A phenylalanine on an accessible strand of vertebrate glutathione peroxidase 9 marks the site, offering an aromatic ring amid several acidic side chains. The binder is a nanobody, numbered sequentially along its chain, as is the target. All structures and effects on binding come from a computer model of the interface, and none is measured.

Target sequence: MSIYDFFAETLEGEQVPLSIYKEKVLLIVNVYHRMNALMEMFDNLSFTVLGFPCNQFGLQSPEGNHEMLDILKYVRPGGGFVPKFPVFSKVEVNGLNEEPLFTYLKESLPFVNPVIGDIKKFYWSPIKVNDIRWNFEKFLINADGVPFKRYELHCPIETVEKDITTLL

Starting nanobody: QWQLVESGGGLVQAGGSLRLSCTASGFTFSDLLVAWYRQTAGNEREWVAFITDKGKPNYAKSVKGRFTISRDNAKNTVYLQMNSLKPEDTAVYYCATFRKRRRTYAIQHWGQGTPVTVSS

Folding the sequences together gives this model.
């Protein structure tokens, strides 16, 4: 099984087979900070970020799919931010309504940080041991669509950059 | 048990046409997305086309305008009409089904494949 066994929905409601990203190293993220810099670093190489907005971490992404690009541009982070990578429809990544793609990613790559966090701040149930702790977790996928490495909140971006280079 | 069976493959000259069928037994298509993939020797499967449970089609750039996907839920069958065939279309063609949960679709069933050869 690989991520190519999944479809995802765009912000416009269109279905996309993830197999269109074959032969590319992929970084699956829920946050957009520094992701444009990553795209610039690997410009013209077989790499892309795939953004999946999620509101399960402190209700920090409450906007609808049709508002997403405007919120990025004018509010969070603002300053004219335009993603240089595909952004998909908002998803749940934990709990009863988690997306099958994220169930697959979590089953393929176990948690890195053993500290789950303050359960009073979680907006999902049931809570599983492999749940994504925070929206800064990232999943690196090799060019064959196979999950390679999972990164927790405190992992330096330089480590991610090195790993991308190794897979290219 | 369930089956997902492709048929209609064969040998055809460039510029010709073929119609592939994908038929389910032991389960129904009516709430599933159905996709066609193709595979040449030594390569990974390549997406060709899909049709959603609501009948909305989409096509890979390499086949858009030449191929048409359709579904007949009463017959539990999806068709791929392939026109203006090129030697580059030579492959084993597979159908697959996907179930939607929330915003993503996940694979449910793969067919066994039907070979298509387009001679120049």
């Amino acid at each position: 099984m690989s991520i190519y066994d999944f479809f995802a929905e765009t912000l416009e409601g269109e279905q996309v087979p993830l197999s269109i990203y074959k032969e590319k190293v992929l970084l699956i993220v829920n946050v957009y900070h520094r992701m444009n810099a990553l795209m610039e670093m690997f410009d013209n190489l077989s790499f892309t970020v795939l953004g999946f907005p999620c509101n399960q971490f402190g209700l920090q992404s409450p906007e609808g799919n049709h508002e997403m690009l405007d919120i990025l541009k004018y509010v969070r982070p603002g300053g004219g931010f335009v993603p240089k990578f595909p952004v998909f429809s908002k998803v749940e990544v934990n709990g009863l309504n988690e997306e099958p793609l994220f169930t697959y990613l979590k089953e393929s790559l176990p948690f890195v940080n053993p500290v789950i966090g303050d359960i009073k701040k979680f907006y999902w149930s049931p809570i599983k041991v492999n749940d994504i702790r925070w929206n800064f977790e990232k999943f690196l996928i090799n060019a064959d669509g196979v999950p390679f490495k999972r990164y927790e909140l405190h992992c330096p971006i330089e480590t991610v950059e090195k790993d991308i280079t190794t897979l290219l | 048990q369930w089956q997902l069976v492709e048929s209609g493959g064969g040998l055809v000259q460039a510029g010709g046409s073929l119609r592939l069928s994908c038929t389910a037994s032991g389960f129904t298509f009516s709430d599933l997305l159905v996709a066609w993939y193709r595979q040449t020797a030594g390569n990974e499967r390549e997406w060709v086309a899909f049709i959603t449970d609501k009948g909305k089609p989409n096509y890979a750039k390499s086949v858009k305008g030449r191929f048409t996907i359709s579904r007949d839920n009463a017959k539990n069958t999806v068709y791929l009409q392939m026109n203006s065939l090129k030697p580059e279309d030579t492959a084993v063609y597979y159908c697959a089904t996907f179930r939607k949960r929330r915003r993503t679709y996940a694979i449910q069933h793969w067919g066994q494949g039907t070979p298509v050869t387009v001679s120049s």

The phenylalanine is the target's Phe7, and the binder surrounds it with Leu33, Phe50, Phe98 and Tyr105. The binder's CDR3 loop runs alongside, pairing backbone to backbone with target Asp5, Phe7 and Glu9, and also reaches the target's Asn97 to Pro100 stretch. Each round makes one mutation in the incumbent, the best design so far.

Round 1 makes Ile107→Thr in CDR3, where the isoleucine rests against target Asp5 and shares a backbone hydrogen bond with it. The modelled interface deteriorates sharply, and the starting design stays. The variant has no reliable placement. Threonine could make the same backbone bond, so the loss probably lies in its smaller, more polar side chain.

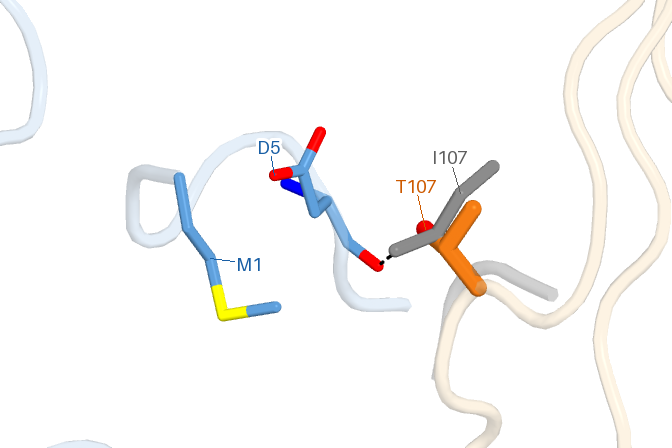
Ile107→Thr near target Met1 and Asp5, with the old side chain gray, the new one orange and target residues blue. In every panel, a dashed line is a polar contact in that particular model; the discussion ignores those that don't recur across predictions.

Round 2 tries Leu33→Arg in CDR1, replacing a leucine that touches target Phe7. This is predicted to destabilize the complex greatly and is dropped. No trustworthy binding geometry emerges, perhaps because a long, charged side chain fits poorly among the hydrophobic groups around that ring.

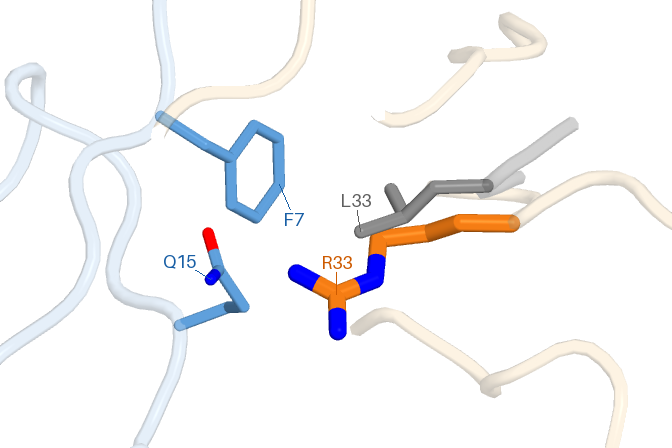
Leu33→Arg beside target Phe7 and Gln15.

In round 3, Tyr105→Ile changes a CDR3 residue that pairs with the backbone of target Phe7 and lies against both Phe7 and Gln15. A large deterioration of the modelled interface follows, so tyrosine stays. The variant's position is uncertain. A short, branched side chain likely cannot replace the broad face of an aromatic ring.

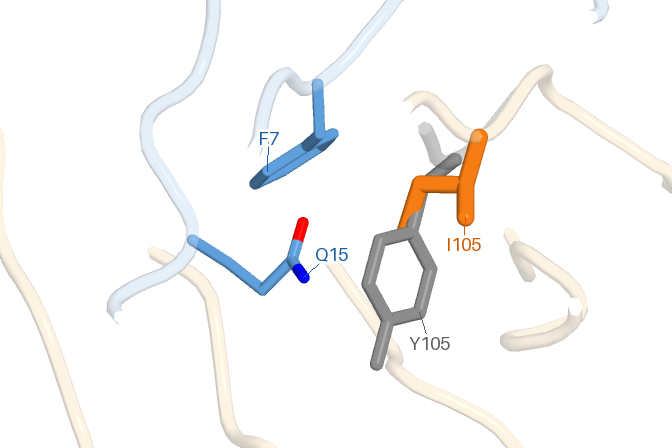
Tyr105→Ile with target Phe7 and Gln15.

Round 4 brings Asn58→Ser to CDR2, where the asparagine only grazes target Gln15. The mutation is predicted to destabilize the complex and is set aside. The nanobody no longer docks convincingly, which so faint a contact does not explain.

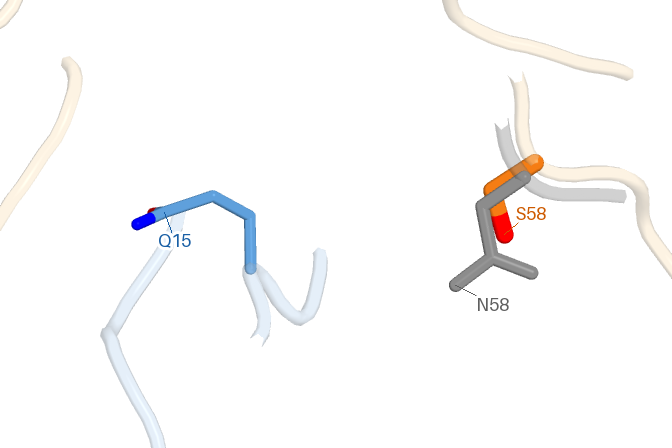
Asn58→Ser near target Gln15.

Round 5 makes Arg103→His in CDR3. The arginine has a salt bridge and a backbone pairing with target Glu9, touches target Ser89, Val91 and Glu99, and hydrogen-bonds to Glu99 through its own backbone. The modelled interface improves greatly, and this variant becomes the incumbent.

Histidine keeps both backbone bonds and the Ser89 contact, gives up the packing against Val91 and Glu99, and meets Glu9 with a hydrogen bond in place of the salt bridge. Elsewhere, binder Leu33 and Thr52 now touch target Gln15. A compact polar ring may satisfy the glutamate while letting the loop settle more comfortably than a long arginine does.

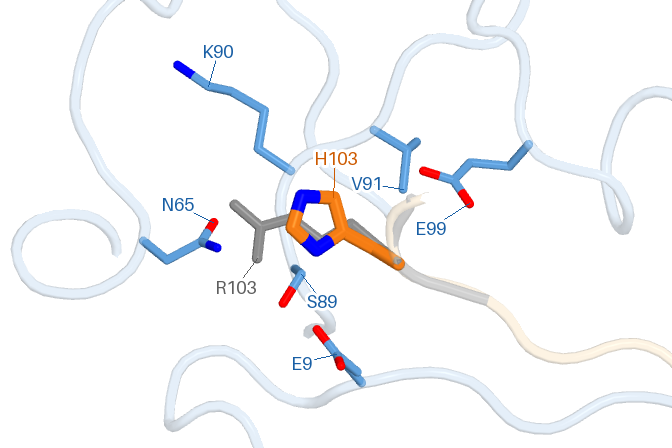
Arg103→His among target Glu9, Ser89, Val91 and Glu99.

Round 6 moves one residue along with Thr104→Trp. The threonine sits against target Ala8, Glu99 and Leu101, and hydrogen-bonds to Glu99 through both backbone and side chain. The prediction is a strongly destabilized complex, and the incumbent stands. With no dependable pose to inspect, the likeliest reading is that the indole is too large for this space.

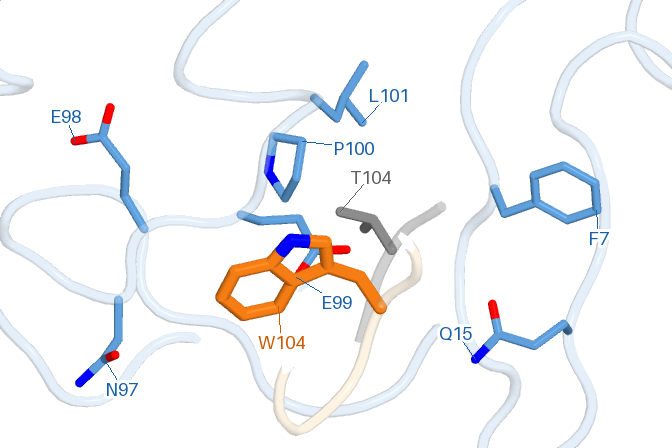
Thr104→Trp with target Phe7, Glu99, Pro100 and Leu101.

Round 7 repeats Tyr105→Ile, now with His103 in place. In this incumbent the tyrosine adds a hydrogen bond with target Gln15 to its earlier contacts. Again the modelled interface deteriorates severely, and the mutation is discarded. The placement is once more unreliable, suggesting that His103 cannot compensate for the missing ring.

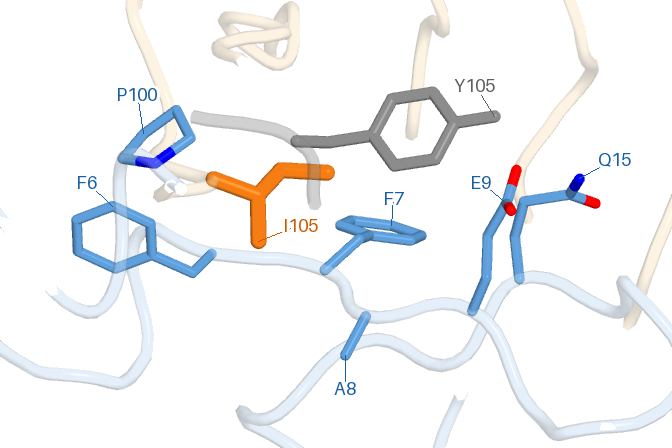
Tyr105→Ile, laid onto the earlier design's pose, near target Phe7, Glu9 and Gln15.

Round 8 tests Lys100→Tyr, at a CDR3 lysine that forms a salt bridge with target Glu9. It is predicted to destabilize the complex heavily, so lysine remains. The model finds no convincing arrangement of the two chains. Losing a positive charge near an acidic surface may contribute, as may putting a rigid ring where a flexible chain sits.

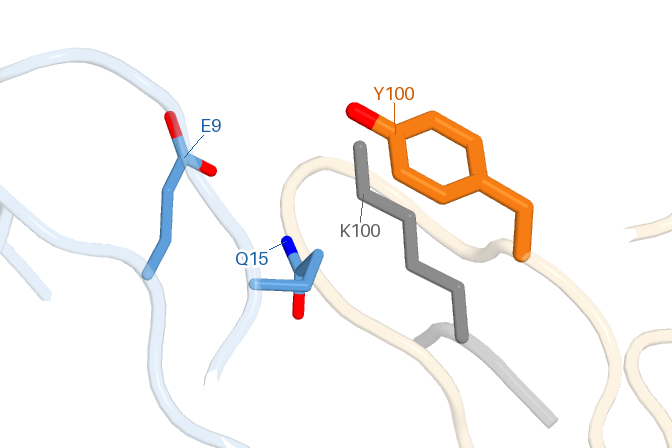
Lys100→Tyr beside target Glu9 and Gln15.

In round 9, Arg101→Lys alters a CDR3 residue that leans on target Pro100. The modelled interface improves, and Lys101 joins His103 in the incumbent. Lysine keeps the proline contact, adds one with target Asn97 and donates a hydrogen bond to the backbone of target Leu96. Since the charge is unchanged, the gain could come from these contacts or simply from removing the bulky guanidinium group.

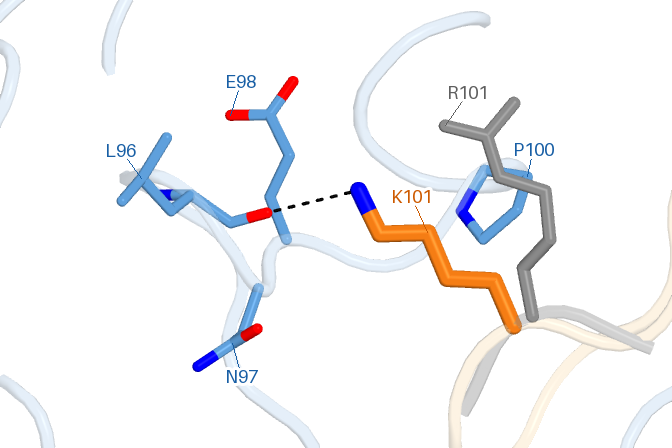
Arg101→Lys with target Leu96, Asn97, Glu98 and Pro100.

Round 10 makes Thr104→Tyr, with the threonine still touching target Ala8 and Leu101 and bonded to Glu99. The modelled interface deteriorates steeply, leaving the incumbent unchanged. Like the tryptophan variant, this one cannot be placed with confidence, which suggests that a large aromatic ring does not fit here.

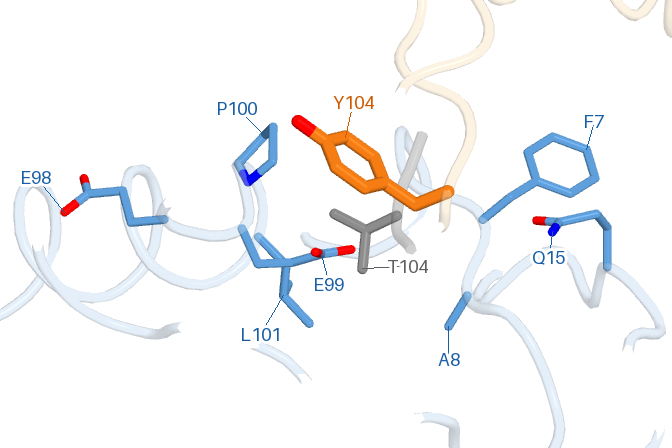
Thr104→Tyr near target Ala8, Glu99, Pro100 and Leu101.

Round 11 turns to CDR2 with Lys56→Arg, where the lysine forms a salt bridge with target Glu14. The swap is predicted to destabilize the complex greatly and is not kept. Arginine loses the bridge and merely brushes target Gly13, while binder Thr52 parts from target Gln15. The pairing seems to depend on lysine's reach and shape as well as its charge.

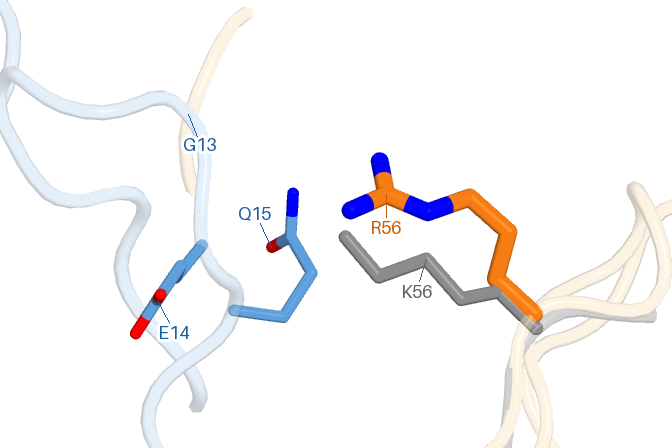
Lys56→Arg beside target Gly13, Glu14 and Gln15.

Round 12 tries Lys101→Ala, at the lysine that bonds to the backbone of target Leu96 and touches Asn97 and Pro100. Predicted stability is about the same, and the incumbent keeps its lysine. Alanine retains only the proline contact. Binder His103 gains packing against target Glu99, while binder Leu33 and Thr52 leave target Gln15 and binder Lys100 loses its bridge to target Glu9.

That alanine does about as well suggests the gain in round 9 owes more to removing arginine than to lysine's hydrogen bond. It also makes the lost salt bridge an unlikely sole explanation for round 8.

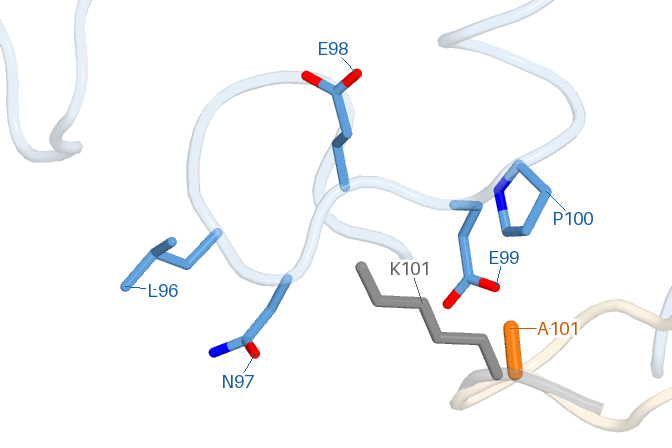
Lys101→Ala alongside the target stretch from Leu96 to Pro100.

Round 13 revisits Ile107→Thr in the design carrying Lys101 and His103, where the isoleucine has the same packing and backbone bond with target Asp5. Once again the modelled interface deteriorates sharply, and isoleucine stays. Neither background gives a reliable pose, consistent with a need for nonpolar bulk at this end of the paired strand.

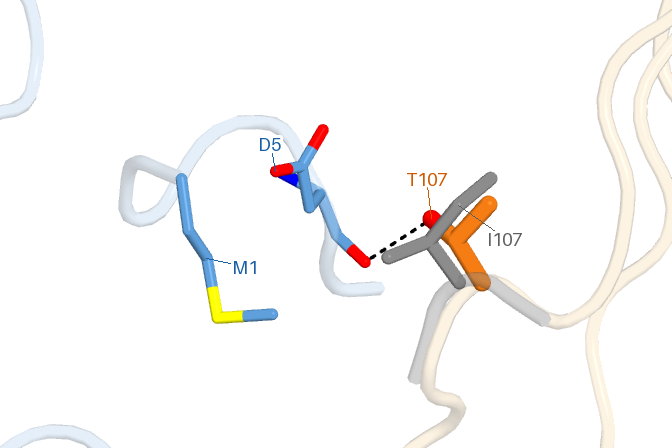
Ile107→Thr with target Met1 and Asp5.

Round 14 makes Phe98→Tyr in CDR3, where the ring lies against target Asp5 and Phe7. The modelled interface holds roughly steady, so the incumbent remains. Tyrosine keeps Phe7 and trades Asp5 for target Phe6. Binder Ala35 now reaches Phe7, binder Tyr105 hydrogen-bonds to target Glu9, and binder Thr52 loses target Gln15. The ring probably does the work, with the hydroxyl accommodated at no clear gain.

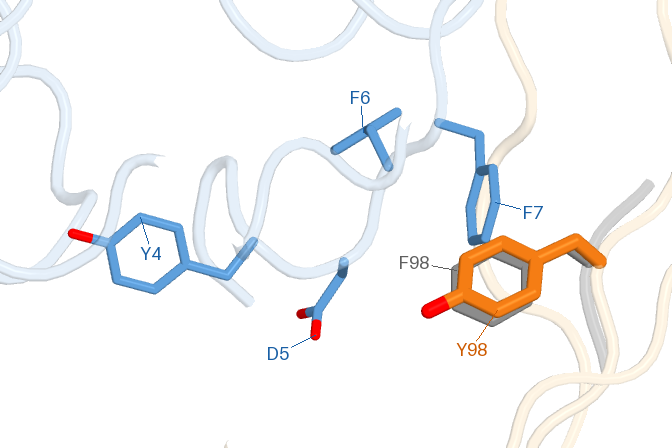
Phe98→Tyr beside target Tyr4, Asp5, Phe6 and Phe7.

In round 15, Phe50→His replaces a CDR2 ring that touches target Phe7 and Gln15. This is predicted to destabilize the complex, and phenylalanine is retained. Histidine touches the same residues, so the contacts alone do not explain the result. Its smaller, more polar ring may cover Phe7 less effectively.

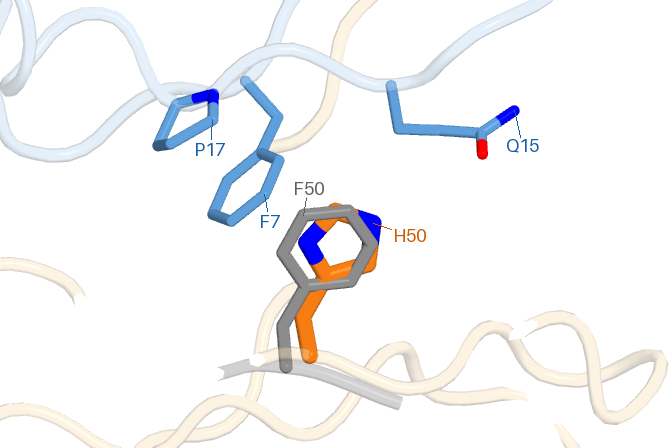
Phe50→His with target Phe7, Gln15 and Pro17.

Round 16 tests Thr104→Ile, at the threonine that lies against target Ala8, Glu99 and Leu101 and offers its hydroxyl to Glu99. The mutation is predicted to stabilize the complex and enters the incumbent. Isoleucine gives up the side-chain hydrogen bond and the Leu101 contact, but keeps the backbone bond to Glu99 and nestles among target Phe6, Ala8, Phe52, Val91, Glu99 and Pro100.

Nearby, binder Lys101 gains packing and a hydrogen bond with the target's Glu98, at its backbone, and the backbone of binder Arg102 bonds to target Glu99. Binder Leu33 and Thr52 lose target Gln15, and binder Lys100 loses its salt bridge. The likely explanation is a modest hydrophobic pocket, which isoleucine, branched like threonine, fills more fully without the bulk of tyrosine or tryptophan.

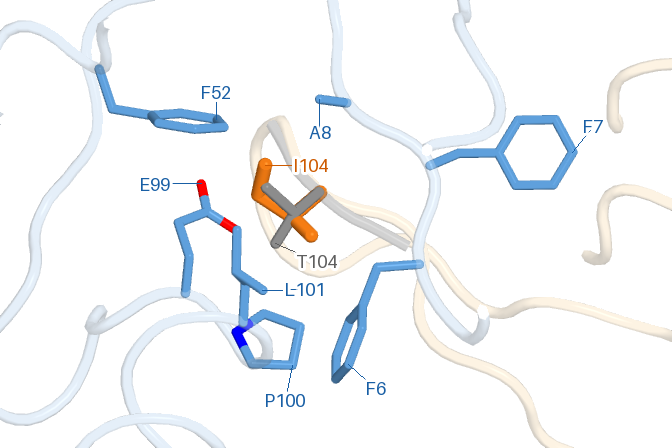
Thr104→Ile among target Phe6, Ala8, Phe52, Glu99 and Pro100.

Round 17 makes Phe98→Lys, at the ring resting on target Asp5 and Phe7. The modelled interface deteriorates greatly, and the mutation is dropped. No credible pose results. Although lysine could in principle pair with the aspartate, the tolerance of tyrosine here suggests that aromatic packing against Phe7 matters more.

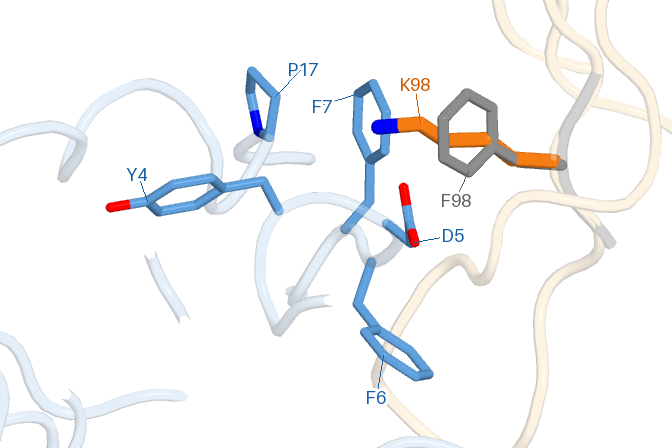
Phe98→Lys, laid onto the earlier design's pose, near target Asp5, Phe6 and Phe7.

The best design overall carries Arg101→Lys, Arg103→His and Thr104→Ile, all in CDR3. Its interface is confidently modelled, and the mutations together are predicted to stabilize the complex greatly relative to the start.

Final nanobody: QWQLVESGGGLVQAGGSLRLSCTASGFTFSDLLVAWYRQTAGNEREWVAFITDKGKPNYAKSVKGRFTISRDNAKNTVYLQMNSLKPEDTAVYYCATFRKKRHIYAIQHWGQGTPVTVSS

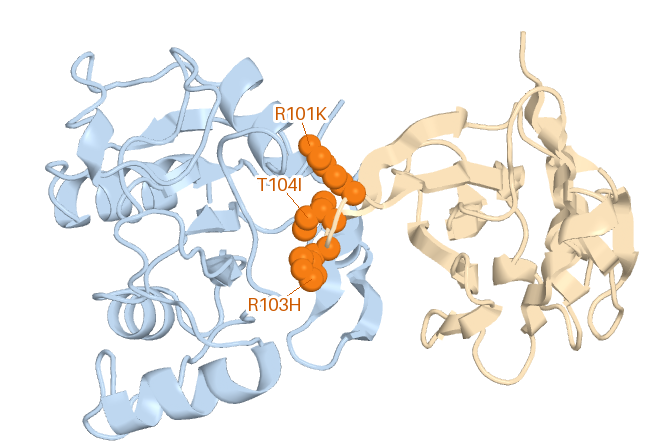
The whole final complex, with the target pale blue, the binder pale orange and the side chains that differ from the start as orange spheres.

Against this target, the predictions favor a CDR3 whose positions 103, 105 and 107 pair with the backbone of target Glu9, Phe7 and Asp5. Along that binder strand they prefer a compact hydrogen-bonding histidine at 103, a medium-sized aliphatic side chain at 104, tyrosine at 105 and isoleucine at 107. Around target Phe7 they favor a hydrophobic enclosure, with leucine at binder position 33, phenylalanine at 50 and phenylalanine or tyrosine at 98. At the edges they favor keeping binder Lys56 for target Glu14, along with binder Asn58 and Lys100, whose roles are less clear. Position 101 accepts lysine or alanine about equally.

The predictions disfavor large aromatics at 104, charged or more polar replacements for Leu33, Phe50 and Ile107, and loss of the ring at 98 or 105. They also suggest that an acidic site is no reason in itself to choose arginine, which fares worse than the alternative at binder positions 33, 56, 101 and 103.